# Substitutions in a minibinder against Cmr5

The target was the bacterial CRISPR type III-B/RAMP module-associated protein Cmr5.

Target sequence: MKQMLEQKRAAHALRLVRLPAAQNRDWARKMATHINKTPIRILNNGLGQALAFLVADNGGARGDRRKESGVLYDHLTEWLCGEPDEAHPRRIYPAGDLLERLMEGDQAQYFRAQEEALALFVWLRKFADAYLKTEEQEGAR

Starting binder sequence: SEREWQIRARERAIRNLRRLARDFRRDVENDPAFRERYGLEFALQLERAIAEAVEELQRSLREMQ

Backbone model:
């Protein structure tokens, strides 16, 4: 059971880094940065604040979601919102906008969503480090 | 240049993805706690998914060169 959940998390994470946009240098660099910094923001300031940051960076709720922050935000919404299914077994909120659903939900849902988001970021970071980082971002070697 | 960057990025991604798969499988095989958490079946599925991504990157490199 636990092993199958990690498979679904890894699969969902891999889809993001394989997007065609990831072949663009600027997009890849910015997405890798968001993937590495967002879990830190969650840990320091909570899931709601981290999501609000992504929305603001994207230019607000009505902005073009093709920006890196908007794509990441929508990727998280897809993972946490909607009816649970085989590919998304840990959906917590009804279909809709993730930040709106967090504000409408209760504290127990919020903490479960935060735990699940952090678990997904473990895989997002692994794949971003492998697939998206530039030579300069790997210069920490 | 953008083309040179894309070539080097793909070469690096291939190396990094192969290392990730190799290290993950080694950890599953050699560390009981790691094996309990993930299991060999997941490690093999991850390895397969990574191999597909690597083949796509290699194909892309051949088309650029």
């Amino acid at each position: 059971m636990k092993q199958m959940l990690e498979q679904k998390r890894a699969a969902h994470a891999l889809r993001l880094v394989r997007l065609p946009a990831a072949q663009n240098r600027d997009w890849a660099r910015k997405m890798a940065t968001h993937i590495n910094k967002t879990p830190i923001r969650i840990l320091n300031n909570g899931l709601g604040q981290a999501l609000a940051f992504l929305v603001a960076d994207n230019g607000g709720a009505r902005g073009d979601r093709r920006k890196e922050s908007g794509v990441l935000y929508d990727h998280l919404t897809e993972w946490l919102c909607g009816e649970p299914d085989e590919a998304h077994p840990r959906r917590i909120y009804p279909a809709g906008d993730l930040l709106e659903r967090l504000m409408e939900g209760d504290q127990a849902q919020y903490f479960r969503a935060q735990e699940e988001a952090l678990a997904l970021f473990v895989w997002l970071r692994k794949f971003a480090d492998a697939y998206l980082k530039t030579e300069e971002q790997e210069g920490a070697r | 240049s953008e083309r040179e960057w894309q070539i080097r990025a793909r070469e690096r991604a291939i190396r990094n993805l192969r290392r990730l798969a190799r290290d993950f499988r080694r950890d599953v095989e050699n560390d009981p706690a790691f094996r309990e958490r993930y299991g060999l079946e997941f490690a093999l599925q991850l390895e397969r998914a990574i191999a597909e991504a690597v083949e796509e990157l290699q194909r892309s490199l051949r088309e650029m060169q």

Nothing was measured in the lab: every structure and every effect described here was a computational prediction.

Step 1. Gln6Glu and Glu36Ala, made together in the starting binder, were predicted to be damaging. Gln6 in helix 1 had hydrogen-bonded to the backbone of target Gln23, and the backbone of Glu36 in helix 2 to target Gln3. The variant could not be placed confidently on the target. Glutamate lacks glutamine's hydrogen-bond donor, which may have mattered, but neither substitution was tested alone.

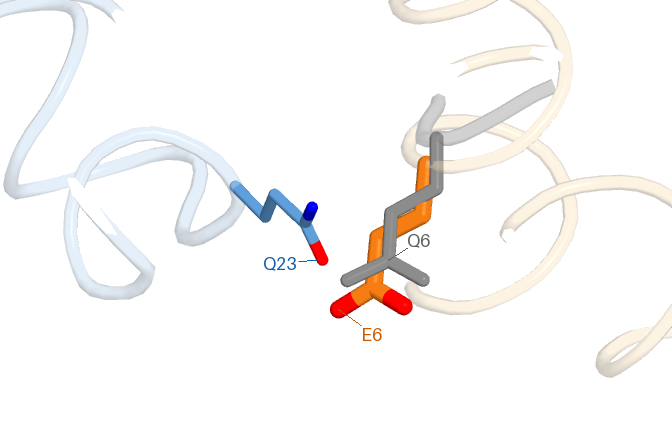
Gln6Glu beside target Gln23, with the old side chain in gray, the new one in orange and the target in blue. In every panel, a dashed line is a polar contact in that particular model; the discussion ignores those that don't recur across predictions.

Step 2. Glu11Arg with Ala49Val scored above the starting sequence. Binder position 11 made no lasting target contact with either side chain, while position 49 in helix 3 only grazed target Leu14 before and after. Binder Arg10 lost its hydrogen bond to target Gln23. These contacts did not explain the gain. The variant became the parent sequence, on which further substitutions were made.

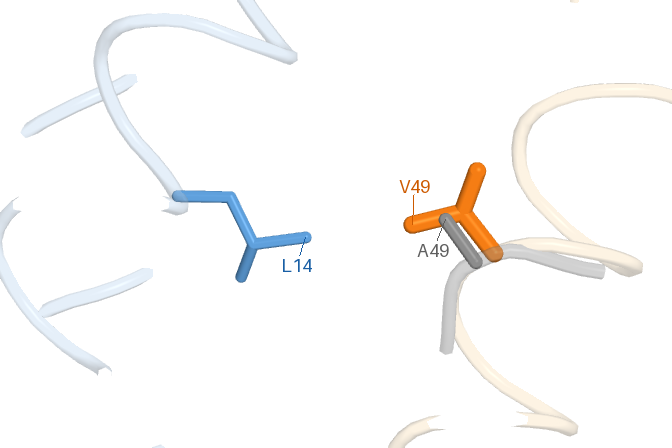
Ala49Val beside target Leu14.

Step 3. With Asn16Pro, predicted affinity fell sharply. Asn16 had rested against target Ala130 and hydrogen-bonded to its backbone and to target Glu138. No reliable binding arrangement emerged for the variant. Proline cannot make those side-chain bonds and tends to break helices, so it probably disturbed helix 1 as well.

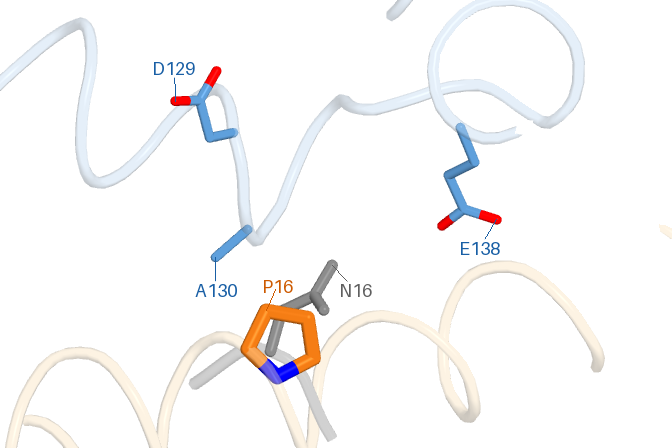
Asn16Pro with target Asp129, Ala130 and Glu138.

Step 4. Arg12Lys and Phe24Leu together scored far below the parent sequence. In helix 1, Arg12 had hydrogen-bonded to the backbone of target Lys133 and lain against Thr134, while Phe24 had met target Trp123. The variant's position on the target was uncertain. Keeping a positive charge and a hydrophobic side chain was not enough, suggesting that the guanidinium group, the aromatic ring or both mattered.

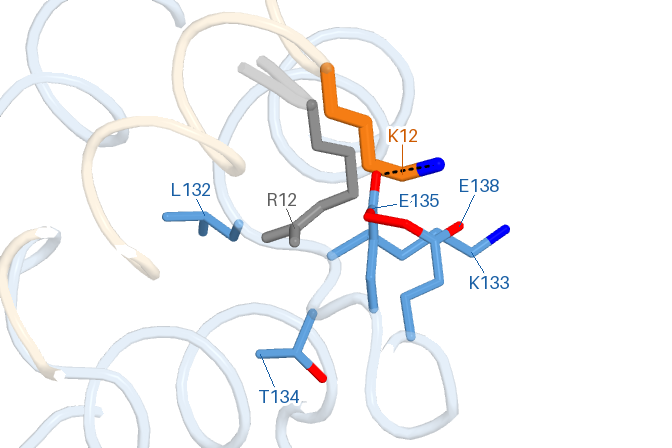
Arg12Lys with target Lys133, Thr134, Glu135 and Glu138.

Step 5. The Gln45Trp variant was predicted to bind much more tightly. Gln45 in helix 3 had touched and hydrogen-bonded to target Gln7. Tryptophan gave up that bond but lay across both Gln7 and Ala10, and its broad ring probably buried more of the target helix. Elsewhere, binder Arg8 gained a salt bridge to target Glu135, while binder Arg37 lost one to target Glu6 and binder Asn16 lost its bond to the target backbone. Trp45 was carried forward.

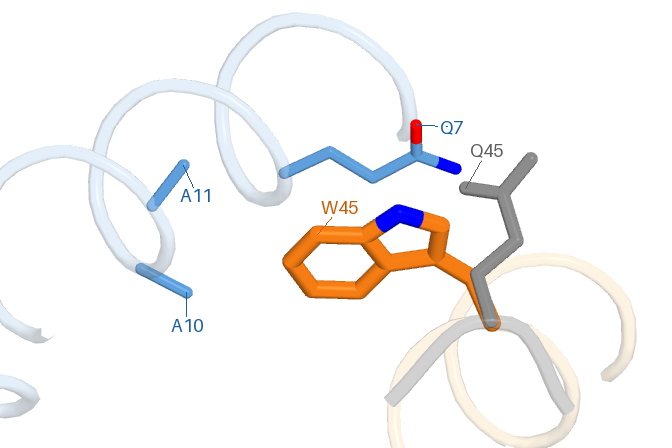
Gln45Trp with target Gln7, Ala10 and Ala11.

Step 6. Gly39Thr with Trp45Ser was predicted to be strongly damaging. Serine still reached target Gln7 but no longer Ala10, and binder loop position 39 lost its faint contact with target Gln3. The salt bridge from binder Arg8 to target Glu135 also disappeared, and new contacts along helix 1 did not compensate. This fitted a need for bulk at position 45, although replacing a flexible loop glycine may have contributed.

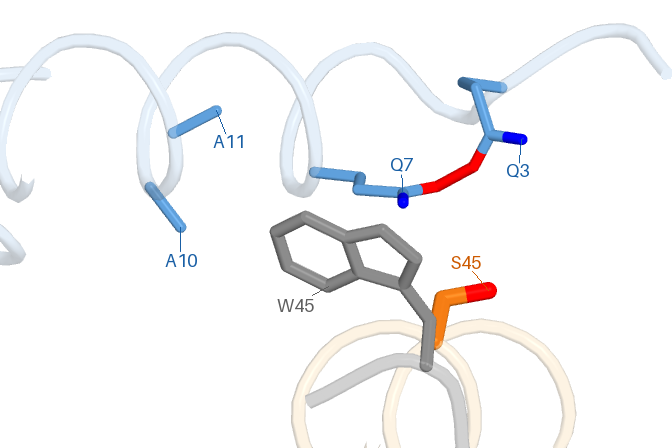
Trp45Ser with target Gln3, Gln7, Ala10 and Ala11.

Step 7. After Ala13Leu and Tyr38Phe, predicted affinity fell steeply. Binder Ala13 had sat at the edge of contact with target Ala130 and Tyr131. Tyr38 in helix 2 had leaned on target Glu6, with its backbone bonded to target Gln3. The new complex could not be modelled with confidence, leaving crowding by leucine and loss of the tyrosine hydroxyl as possible causes.

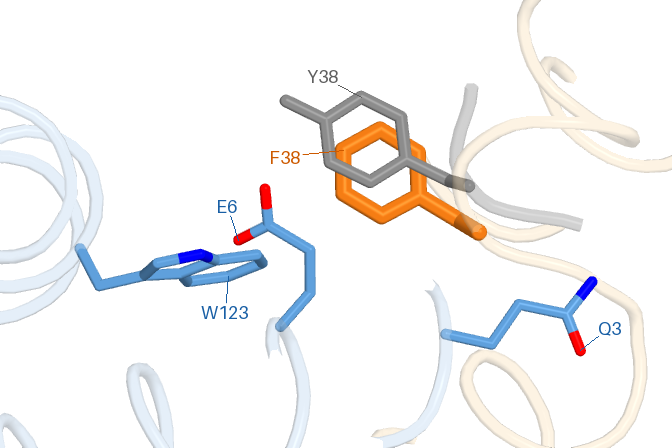
Tyr38Phe with target Gln3, Glu6 and Trp123.

Step 8. Phe24Val and Phe42Met were predicted to be tolerated, scoring about level with the parent sequence. Valine lost contact with target Trp123. Methionine in helix 3 kept the contacts with target Glu6, Gln7 and Trp123 but not Ala10, and binder Leu46 gained contact with target Phe127. Neither binder ring appeared essential in this combination, but the pair was not kept.

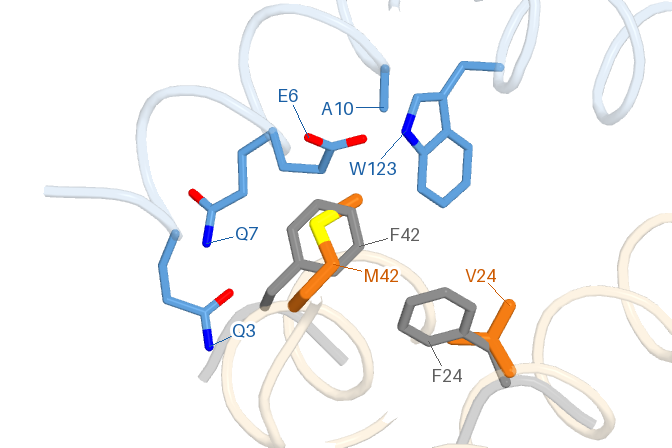
Phe42Met and Phe24Val with target Glu6, Gln7, Ala10 and Trp123.

Step 9. The variant with Gln6Arg and Ala13Leu was predicted to bind far more weakly. Arginine lost the hydrogen bond to the backbone of target Gln23, while leucine pressed against target Tyr131. Binder Trp5 came away from target Gln23 and Asn24, and binder Arg8 from target Glu135. Both variants containing Leu13 had thus fared badly, suggesting that extra bulk there displaced helix 1, though each carried a second substitution.

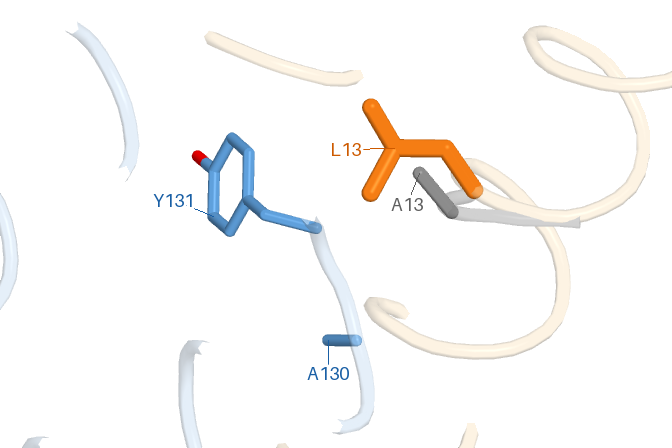
Ala13Leu with target Ala130 and Tyr131.

Step 10. Glu41Ile with Phe42Tyr scored far below the parent sequence. Binder position 41 only brushed target Gln3 in either form. Tyr42 kept the contacts with target Glu6, Gln7 and Trp123, added a hydrogen bond to the Glu6 backbone and lost Ala10. Methionine had also lost Ala10 without a net penalty, so the cost more plausibly came from accommodating the hydroxyl or from replacing the charged Glu41.

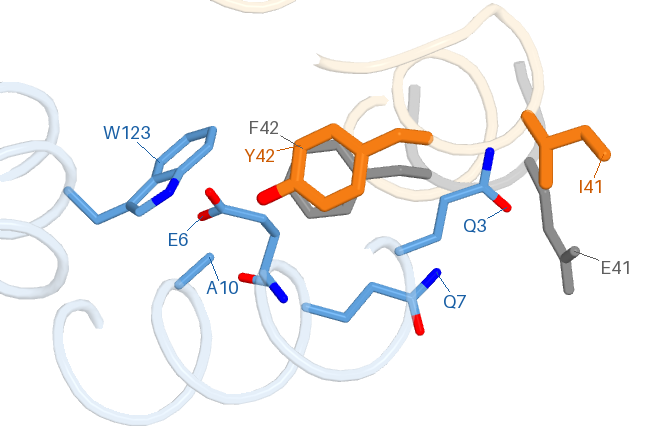
Phe42Tyr and Glu41Ile with target Gln3, Glu6, Gln7, Ala10 and Trp123.

Step 11. Tyr38Leu and Leu40Asn were predicted to be severely damaging. Leu38 stayed against target Glu6 but lost the backbone hydrogen bond to target Gln3, and position 40 lost its marginal contact with that glutamine. Binder Leu20 and Phe24 also parted from target Lys126 and Trp123, respectively. These losses in helix 1 hinted at a shift in how the binder's helices sat together.

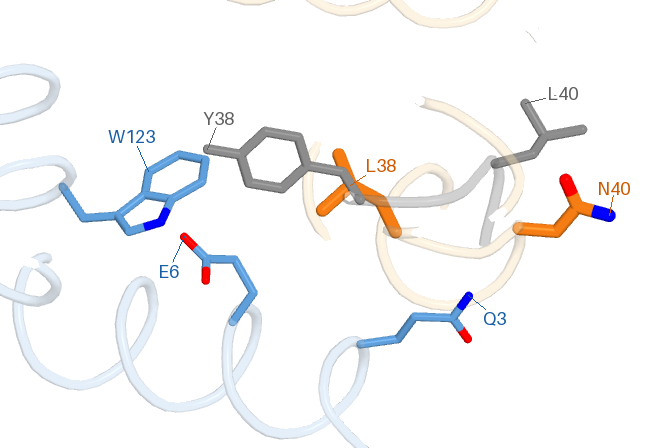
Tyr38Leu and Leu40Asn with target Gln3, Glu6 and Trp123.

Step 12. Arg59Glu left predicted affinity essentially unchanged. Neither side chain at this position, late in helix 3, engaged the target consistently, which probably explained why reversing the charge was tolerated. Binder Leu57 gained contact with target Tyr131 without evident benefit, and the parent sequence kept Arg59.

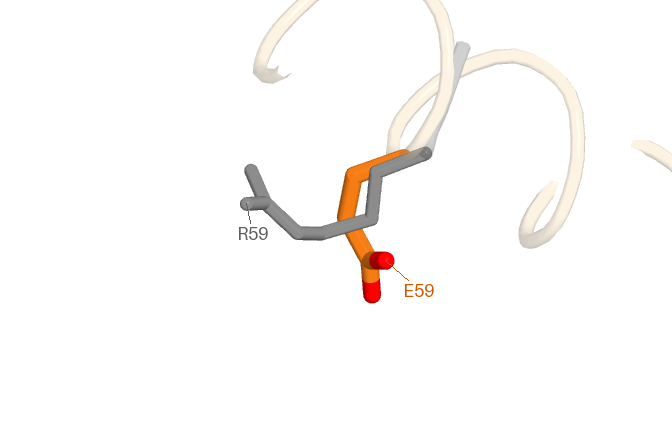
Arg59Glu, with no target residue near enough to be drawn.

Step 13. With Gln6Phe and Leu20Gln, predicted affinity fell a long way. Phenylalanine lay against target Gln23 and Asn24 but could not replace the glutamine's hydrogen bond. Leu20 had nestled against target Lys126 and Phe127, whereas Gln20 made only a hydrogen bond to the Lys126 backbone. One site had traded a polar bond for packing and the other the reverse, and either exchange could have caused the drop.

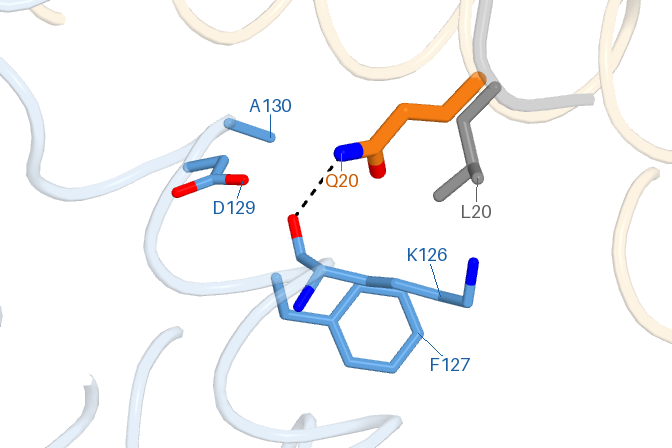
Leu20Gln with target Lys126, Phe127, Asp129 and Ala130.

Step 14. Val28Phe with Arg37Gln was predicted to be advantageous. In the parent sequence, Arg37 in helix 2 had only skimmed target Lys2, whereas glutamine hydrogen-bonded to target Glu6. Binder position 28 had no stable target contact before or after, and binder Leu46 gained contact with target Phe127. The new bond, better packing within the binder by Phe28, or both may have helped. Both substitutions were carried forward.

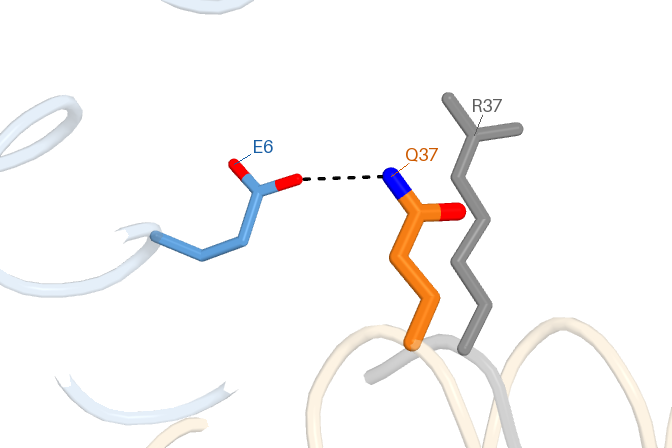
Arg37Gln beside target Glu6.

Step 15. Glu36His with Phe42Leu scored below the parent sequence. Histidine lost a slight contact with target Gln3, and leucine retained target Glu6, Gln7 and Trp123 but not Ala10. The tolerated methionine had made the same contacts as leucine, so those alone did not account for the decline. Leucine's branched shape or the change at position 36 may have been responsible.

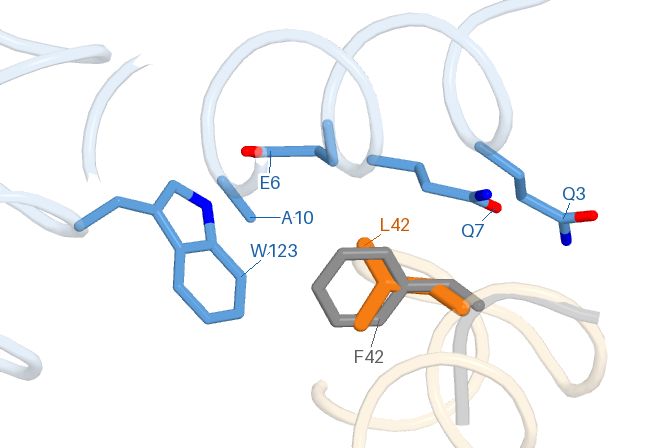
Phe42Leu with target Glu6, Gln7, Ala10 and Trp123.

Step 16. The Tyr38Thr variant was predicted to bind much more weakly. Tyrosine had spanned target Glu6 and Trp123, but the short threonine scarcely reached target Gln3. Binder Phe24, Gln37 and Leu46 also lost their respective contacts with target Trp123, Glu6 and Phe127. This single substitution suggested that Tyr38 both covered the target and supported the binder side chains around it.

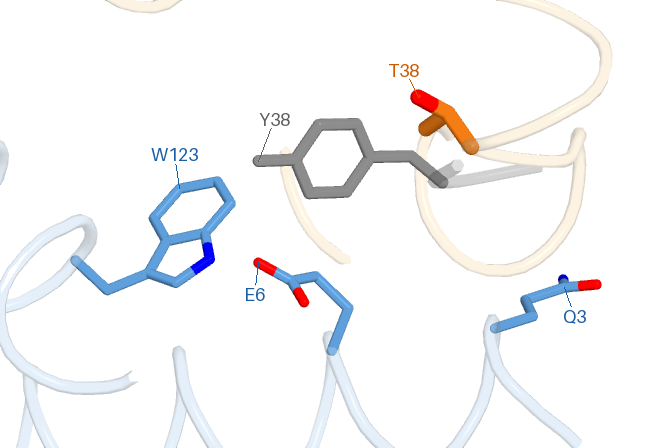
Tyr38Thr with target Gln3, Glu6 and Trp123.

The best design came from step 14 and carried Glu11Arg, Val28Phe, Arg37Gln, Gln45Trp and Ala49Val. It scored far above the starting sequence, and its interface was predicted with confidence.

Final binder sequence: SEREWQIRARRRAIRNLRRLARDFRRDFENDPAFREQYGLEFALWLERVIAEAVEELQRSLREMQ

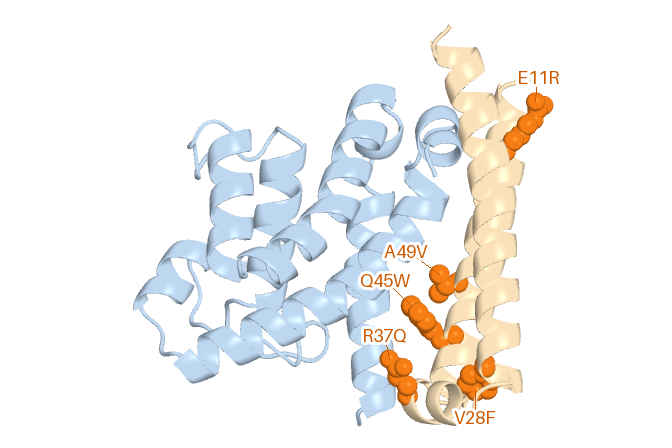
The final complex, with the target in pale blue, the binder in pale orange and the side chains that differ from the start as orange spheres.

Overall, the predictions favored large, mostly aromatic binder side chains over target Glu6, Gln7, Ala10, Ala11 and Trp123. The clearest evidence, from single substitutions, was for tryptophan at binder position 45 and tyrosine at 38. Phenylalanine suited position 42, with methionine tolerated alongside Val24. Binder Leu20 and Leu46 extended the hydrophobic surface to target Phe127, and Gln37, favored together with Phe28, added a hydrogen bond to target Glu6.

Along helix 1, the predictions favored keeping specific polar groups: Gln6 for the backbone of target Gln23, Arg12 for target Lys133 and Glu135, and Asn16 for target Glu138. They disfavored proline at binder position 16 and threonine at 38. On the less certain evidence of paired substitutions, they also argued against replacing Gln6, adding bulk at 13, making position 20 polar, placing tyrosine or leucine at 42, or shrinking Trp45.